# Editing a nanobody against an acyl carrier protein

The target is an acyl carrier protein from Methylococcaceae: MDKNTVIAQLAAHLQHSAPEQTGELTPDTPLLDDWFAHSMEVIQMVLFLEQRFGIKLGDADISADNFETLDALSDFVLAKLAG

The starting nanobody, numbered sequentially like the target, is: QVQLQESGGGLVQAGGSLRLSCAASGGTSGIPVMGWFRQAPGKEREFVAASSVIDDLTYYADSVRGRFTISRDNAKNTVYLEMNSLKPEDTAVYYCAALRMWRSPSGRKELSFFWGQGTQVTVSS

Folding the sequences together gives this model.
Amino acid sequence: MDKNTVIAQLAAHLQHSAPEQTGELTPDTPLLDDWFAHSMEVIQMVLFLEQRFGIKLGDADISADNFETLDALSDFVLAKLAG
Amino acid sequence: QVQLQESGGGLVQAGGSLRLSCAASGGTSGIPVMGWFRQAPGKEREFVAASSVIDDLTYYADSVRGRFTISRDNAKNTVYLEMNSLKPEDTAVYYCAALRMWRSPSGRKELSFFWGQGTQVTVSS
């Protein structure tokens, strides 16, 4: 699975889970202030990642560094898939 | 600093029920998201369930959907996990977790999870 495919799936999920967000969603868009404004949106993403990609998230995986952009989050997903 | 205290673990027969509790303390106000993770022997910790105070939303891992119920007592800053129809595969250490989001002094948005110490649930056949 390539990075652009992962980014597209993550973006689609965010647009569904946070429909009130109307800003542009690019790989570099900061997510923590707007798209992850509510903590449950972070948890919804965790569930999506586990179900969609078949990966398991541990305690250190849920961090600002991994969740700050689609670029960062997709790199994290690809790293988990490779392991 | 938020501190989480789990209780309610123990030994139960397959098909039985158990109720876990987790109380949050040490914060200035309520914790917006609280939930449960578990770690079985030889496995990575996995998500079980979560509840948000703000919008009264709940989420469940597929493996527990329909059998476990998460609930919250906002007045006590306490989250509960009612586990029914327990299976040996549910045997694990169950960790309470809280998700906190804040702004650092520089204005950067931060997030972190806070972990409880864990409570053992053992489901015998």

Every structure and binding effect described here is computed, and however plausible, none has been measured.

1. Should you expect V33I + D55N + L57W + R108S to leave binding intact, or change it? The prediction is a large change for the worse. In the starting design, binder V33 rests against target S39, and binder R108 forms salt bridges with target D65 and E68, while the edited CDR2 positions make no lasting contact. The candidate cannot be placed reliably on the target. Serine cannot replace arginine's charge, a plausible cost, though no edit is tested alone.

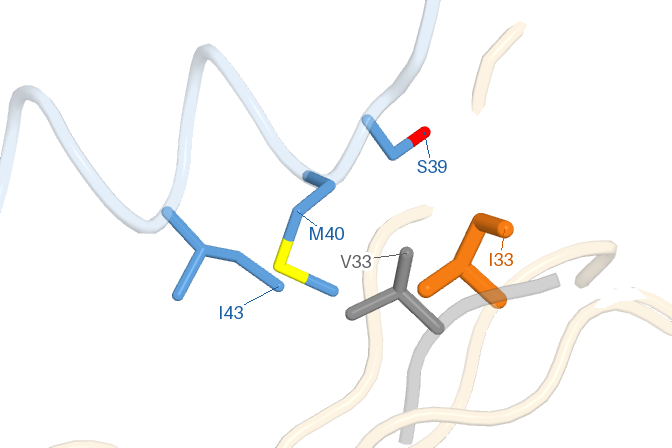
V33I beside target S39, M40 and I43, with the old side chain gray, the new one orange and the target's residues blue. Throughout, dashed lines are the polar contacts of just the one model drawn; the description keeps to bonds found in a majority of the models.

2. Does F113Y weaken the modelled interaction? Yes, severely. Binder F113, in CDR3, lies against target I62, and with tyrosine there the model finds no dependable binding position. The only addition is a hydroxyl, which suggests that this greasy spot has little tolerance for extra length or polarity. The starting design remains the running best.

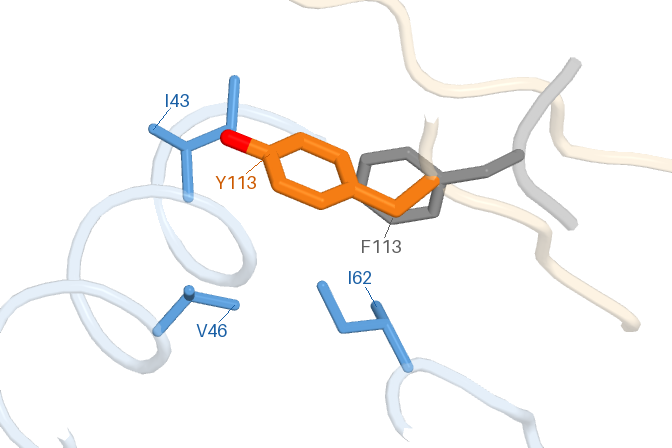
F113Y with target I43, V46 and I62.

3. Is the interaction likely to be reinforced by P32A + L57S + L111I + F113M? Yes, likely reinforced, and this becomes the running best. Binder I111 keeps leucine's contacts with target I62 and S63, trading A64 for L32 and F67. Binder M113 reaches target I43 as well as I62, perhaps because a flexible chain fits between them better than a ring. In CDR1, A32 gains a backbone hydrogen bond to target S39, while S57 in CDR2 only grazes target M40. Elsewhere, binder A50 meets target M40 and binder W115 hydrogen-bonds to target D59. The edits share the credit.

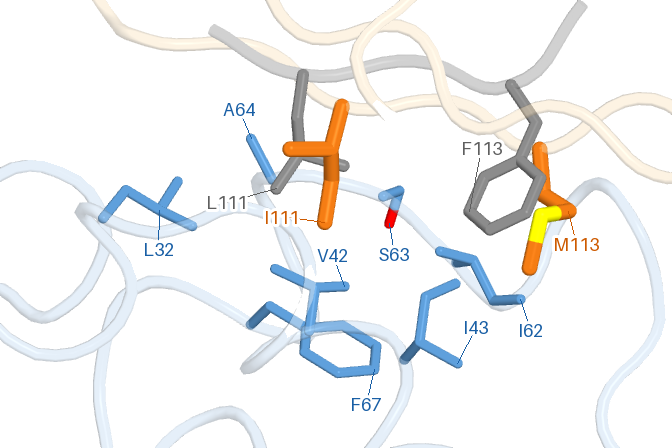
L111I + F113M among target L32, I43, I62, S63 and F67.

4. Would you expect Y59M + R103E + K109F + S112V to destabilise the complex? Yes, it is likely destabilised. Binder R103 loses its salt bridge to target D33, and glutamate brings the same charge as that aspartate. Binder F109 touches target L32 and D33 but lacks lysine's hydrogen bond to the L32 backbone. Binder M59 trades target L47 for I43, and V112 still only brushes target I62. The lost polar links are a reasonable explanation.

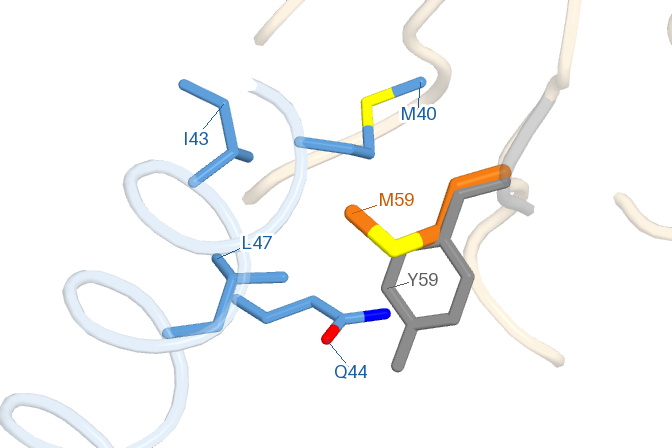
Y59M near target M40, I43, Q44 and L47.

5. Is I54N expected to enhance or reduce affinity? It is expected to enhance it, and the edit joins the running best. Binder I54, in CDR2, only skims target S39, and asparagine makes no persistent contact, so the contacts do not explain the gain. A polar side chain may simply suit an exposed position better.

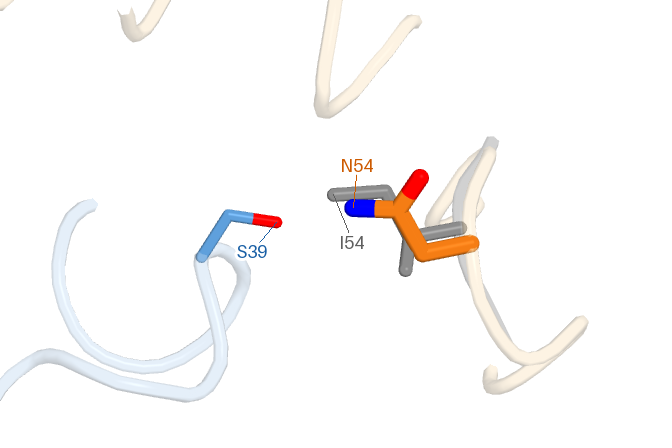
I54N near target S39.

6. Does T58G + L99V + E110W + I111L disrupt the predicted association? Yes, heavily, leaving no trustworthy model of the complex. In the running best, binder L99 covers target S39, V42 and I43, and binder I111 sits among target L32, I62, S63 and F67. Binder T58 and E110 are marginal to the interface. Valine may be too short to do L99's job, but the edits cannot be separated.

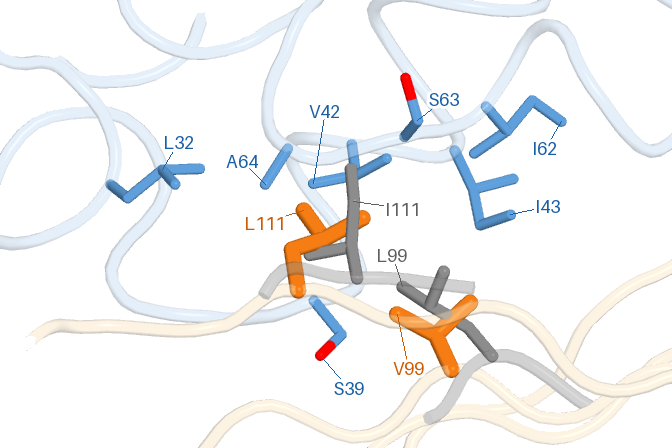
I111L + L99V with target L32, S39, V42, I43 and I62.

7. Should you expect V33I + S52K to leave binding intact, or change it? Predicted binding changes for the better, and both edits are carried forward. Binder I33 keeps target S39 and I43 but leaves M40, and binder K52 only brushes S39. Nearby, binder F47 takes up target M40 as A50 releases it, and binder M101 gains target H38. There are costs too: binder Y59 leaves target L47, and target K56 loses a salt bridge with binder E44 and lies near the like-charged binder R45. No single contact explains the gain, but V33I, part of candidate 1, is evidently acceptable in this company.

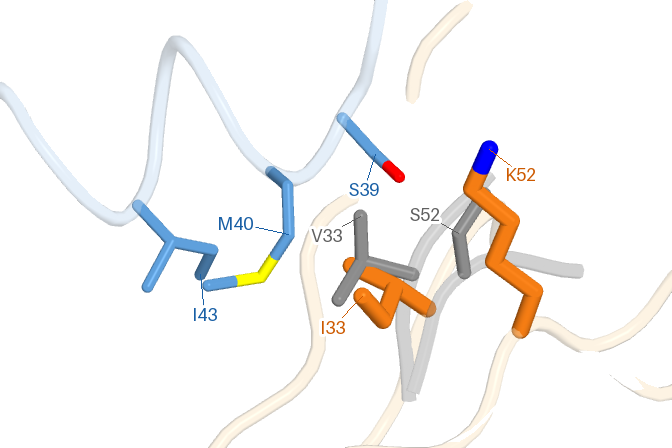
V33I + S52K beside target S39, M40 and I43.

8. Does Y59F + E110I + I111M + F114I weaken the modelled interaction? Yes, greatly, and the candidate has no reliable placement. Beforehand, binder Y59 rests on target M40 and binder I111 on target I62, S63 and F67, while binder E110 and F114 just skim target A64 and D59, respectively. Exchanging the compact isoleucine at 111 for a longer chain may spoil the fit, though any of the edits could contribute.

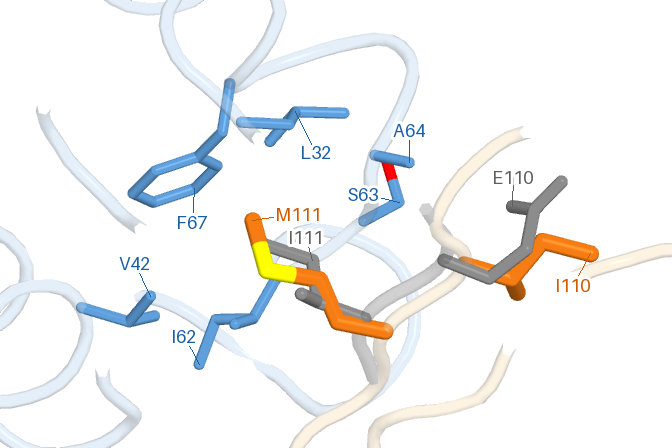
I111M + E110I with target I62, S63, A64 and F67.

9. Is the interaction likely to be reinforced by S112P? No, it is likely to be badly undermined. Proline grazes target I62 just as serine does, but the neighbouring binder I111 loses I62 and meets target L32 and V42 instead. Proline restricts the backbone, so it probably shifts this stretch of CDR3. A residue with little contact of its own can still position an important neighbour.

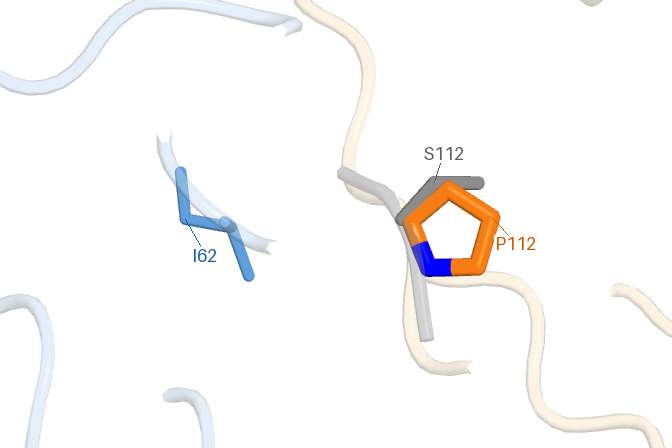
S112P beside target I62.

10. Would you expect Y59R + S112T to destabilise the complex? Yes, it is likely destabilised by a wide margin. Binder R59 keeps target M40 and adds a hydrogen bond to target Q44, while T112 remains in faint contact with target I62. Despite some gains elsewhere, binder F47, M101 and R45 lose their packing against target M40, H38 and K56, respectively. The new hydrogen bond apparently does not compensate, and either edit could be responsible.

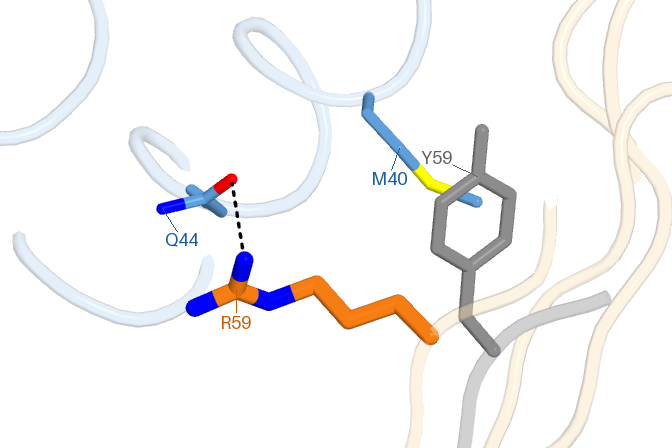
Y59R with target M40 and Q44.

11. Is M101I + M113F expected to enhance or reduce affinity? It is expected to reduce it sharply. Binder I101 keeps target S39 but no longer reaches H38, and binder R45 moves off target K56. Binder F113 touches the same target residues as methionine, I43 and I62. Shorter reach at 101 or a stiffer fit at 113 could each account for the drop.

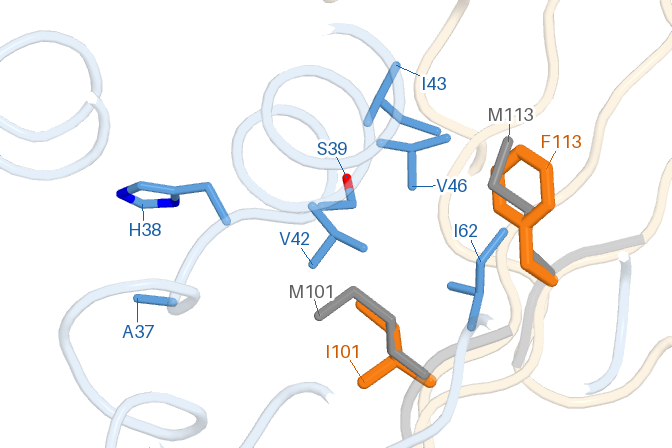
M113F + M101I with target H38, S39, I43 and I62.

12. Does S112R disrupt the predicted association? Yes, it does. Binder residue 112 exchanges a light touch on target I62 for contact with target D59. Arginine beside aspartate looks attractive, but no salt bridge forms, and the long side chain may cost more to accommodate than the contact returns.

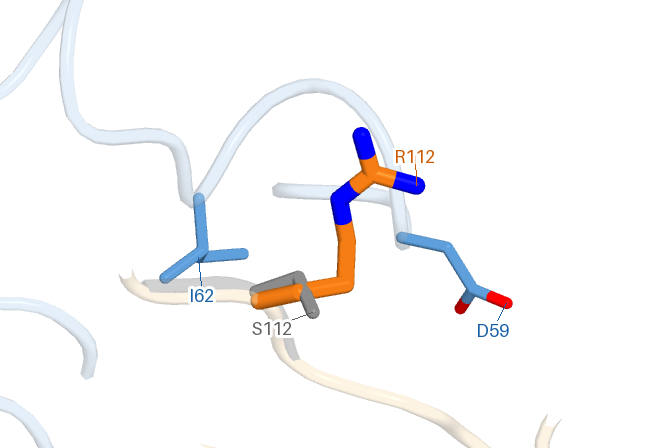
S112R near target D59 and I62.

13. Should you expect K52L + E110Y to leave binding intact, or change it? The prediction is a change much for the worse. Binder L52 skims target S39 as lysine does, and binder Y110 presses on target A64, which glutamate hardly reaches. These contacts do not explain the loss. Both edits replace a charge with a largely hydrophobic group, which may be unhelpful at the rim of the interface.

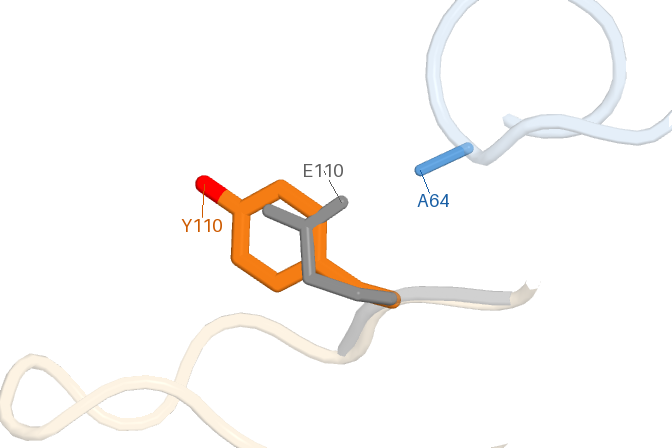
E110Y beside target A64.

14. Does M101E + I111T + F114Y weaken the modelled interaction? Yes, drastically, and no credible bound arrangement emerges. In the running best, binder M101 lies on target H38 and S39, binder I111 on target I62, S63 and F67, and binder F114 at the edge of target D59. Every edit adds polarity, and a charge at 101 or a hydroxyl at 111 plausibly suits these packing sites poorly.

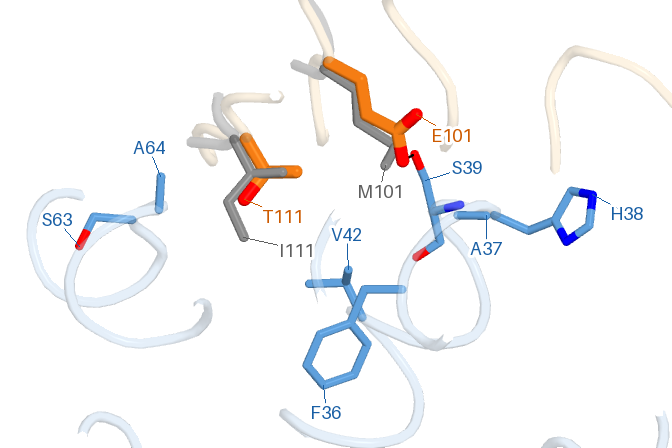
I111T + M101E with target H38, S39, S63 and A64.

15. Is the interaction likely to be reinforced by S112F? No, likely undermined. The ring lies against target D59 and A60, whereas serine only brushes target I62. As with arginine, a larger residue makes more contact yet fares worse, suggesting that bulk at binder position 112 is unwelcome whether charged or hydrophobic.

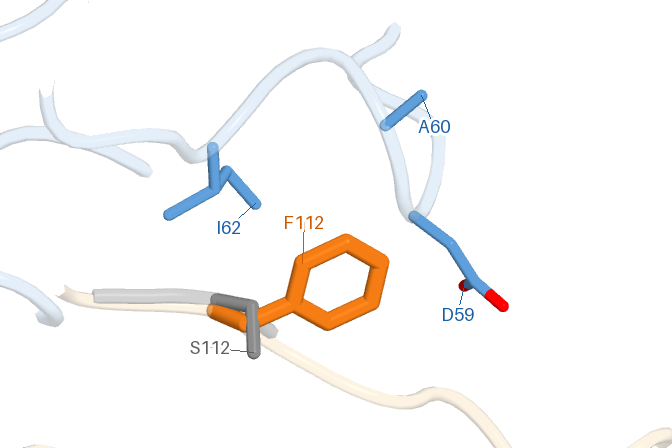
S112F near target D59, A60 and I62.

16. Would you expect S29F + R100L + S112A to destabilise the complex? No, it is likely stabilised, and this becomes the running best. Binder positions 29 in CDR1 and 100 in CDR3 have no lasting target contact before or after, and A112 grazes target I62 as serine does. The contacts leave the gain unexplained. Alanine fits the apparent preference for a small residue at 112, but the other edits may act through loop shape.

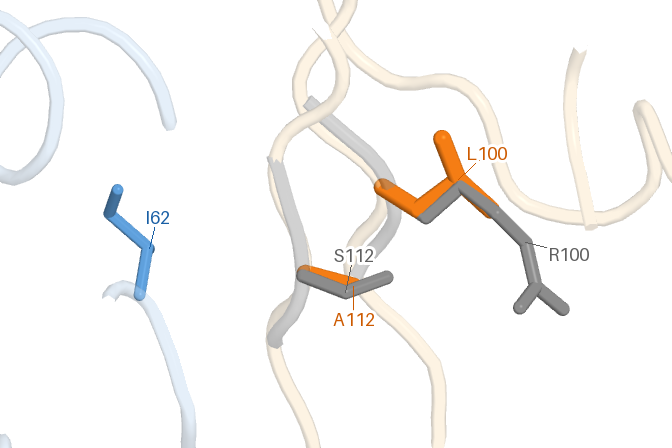
S112A + R100L, with target I62.

17. Is I33S expected to enhance or reduce affinity? It is expected to reduce it. Binder S33 forms a hydrogen bond to target S39 but gives up isoleucine's packing against S39 and I43. Further off, binder I111 gains target V42, and binder Q39 loses its hydrogen bond to target K56. Hydrophobic cover seems to be worth more here than the new polar link.

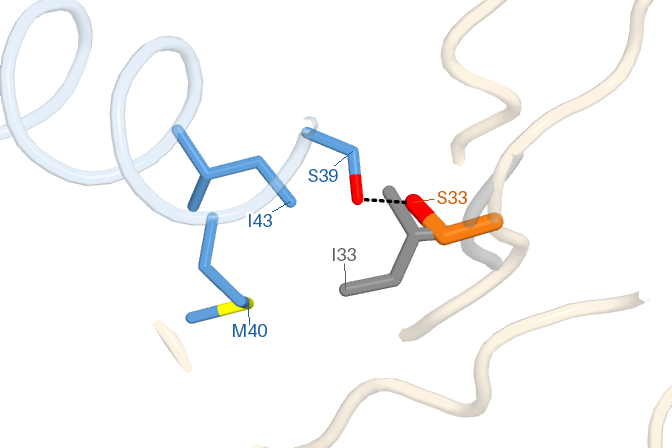
I33S beside target S39, M40 and I43.

18. Does I111Y disrupt the predicted association? Yes, severely. Tyrosine hydrogen-bonds to the backbone of target L32 and F36 and touches L32, V42, S63 and A64, but it abandons I62 and F67. Binder K109 also loses its own hydrogen bonds to that same backbone. The tyrosine therefore seems to take over an existing interaction while vacating the hydrophobic spot that isoleucine fills.

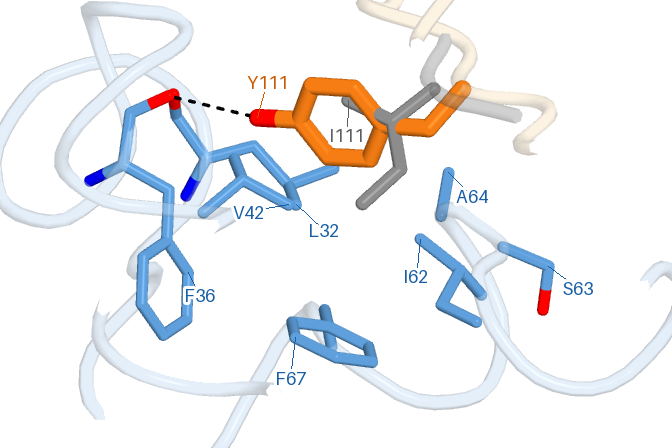
I111Y among target L32, F36, I62 and F67.

19. Should you expect I33V + K52S + M113L to leave binding intact, or change it? Predicted binding changes substantially for the worse. Binder V33 and S52 reverse the edits of candidate 7, returning to target M40 while binder F47 leaves it and binder M101 leaves target H38. Binder L113 holds target I62 but not I43. New backbone hydrogen bonds, from binder A32 to target S39 and binder R45 to target K56, do not rescue the candidate. Both the reversal and leucine's shorter reach may contribute.

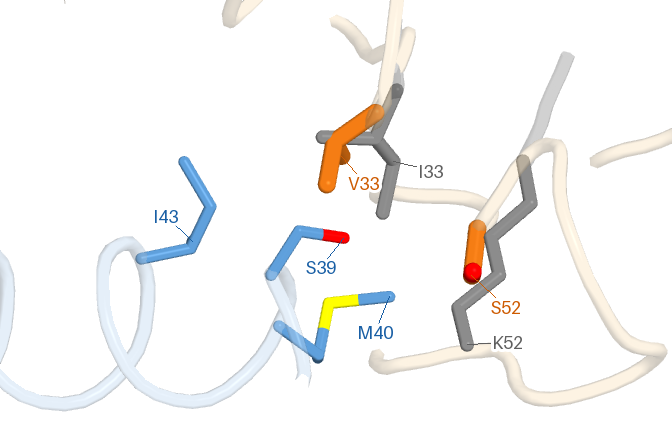
I33V + K52S with target S39, M40 and I43.

The best design overall is candidate 16, carrying S29F + P32A + V33I + S52K + I54N + L57S + R100L + L111I + S112A + F113M. It is predicted to bind far better than the start, with a confidently modelled interface.

Its sequence is: QVQLQESGGGLVQAGGSLRLSCAASGGTFGIAIMGWFRQAPGKEREFVAASKVNDDSTYYADSVRGRFTISRDNAKNTVYLEMNSLKPEDTAVYYCAALLMWRSPSGRKEIAMFWGQGTQVTVSS

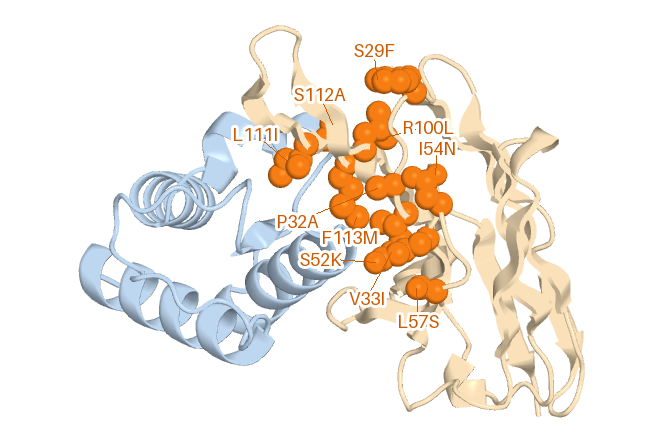
The whole final complex, with the target pale blue, the binder pale orange and the side chains that differ from the start as orange spheres.

Against this target, the predictions favor hydrophobic cover over the helical surface of M40, V42, I43 and L47 and the neighbouring H38 and S39, supplied by binder I33, F47, Y59, L99 and M101. Beside that surface, they favor a compact, branched isoleucine at binder 111 against target I62, S63 and F67, and a flexible methionine at 113 spanning target I43 and I62. Position 112, between them, does best as alanine or serine.

Around this core, the favored design answers the target's acids with arginine: binder R103 pairs with target D33, R108 with D65 and E68, and framework R45 with E50. Binder K109 hydrogen-bonds to the backbone of target L32 and F36, while framework Q39 and W115 hold target K56 and the L57–D59 stretch. These links are supported by the modelled structure, though none is edited in isolation.

The predictions argue against tyrosine at binder 111 or 113, proline or bulk at 112, and serine at 33. More tentatively, they discourage removing the positive charges at 103, 108 and 109 or shortening the side chains at 99 and 101. Above all, they favor preserving hydrophobic fit over adding a hydrogen bond or rim contact at its expense.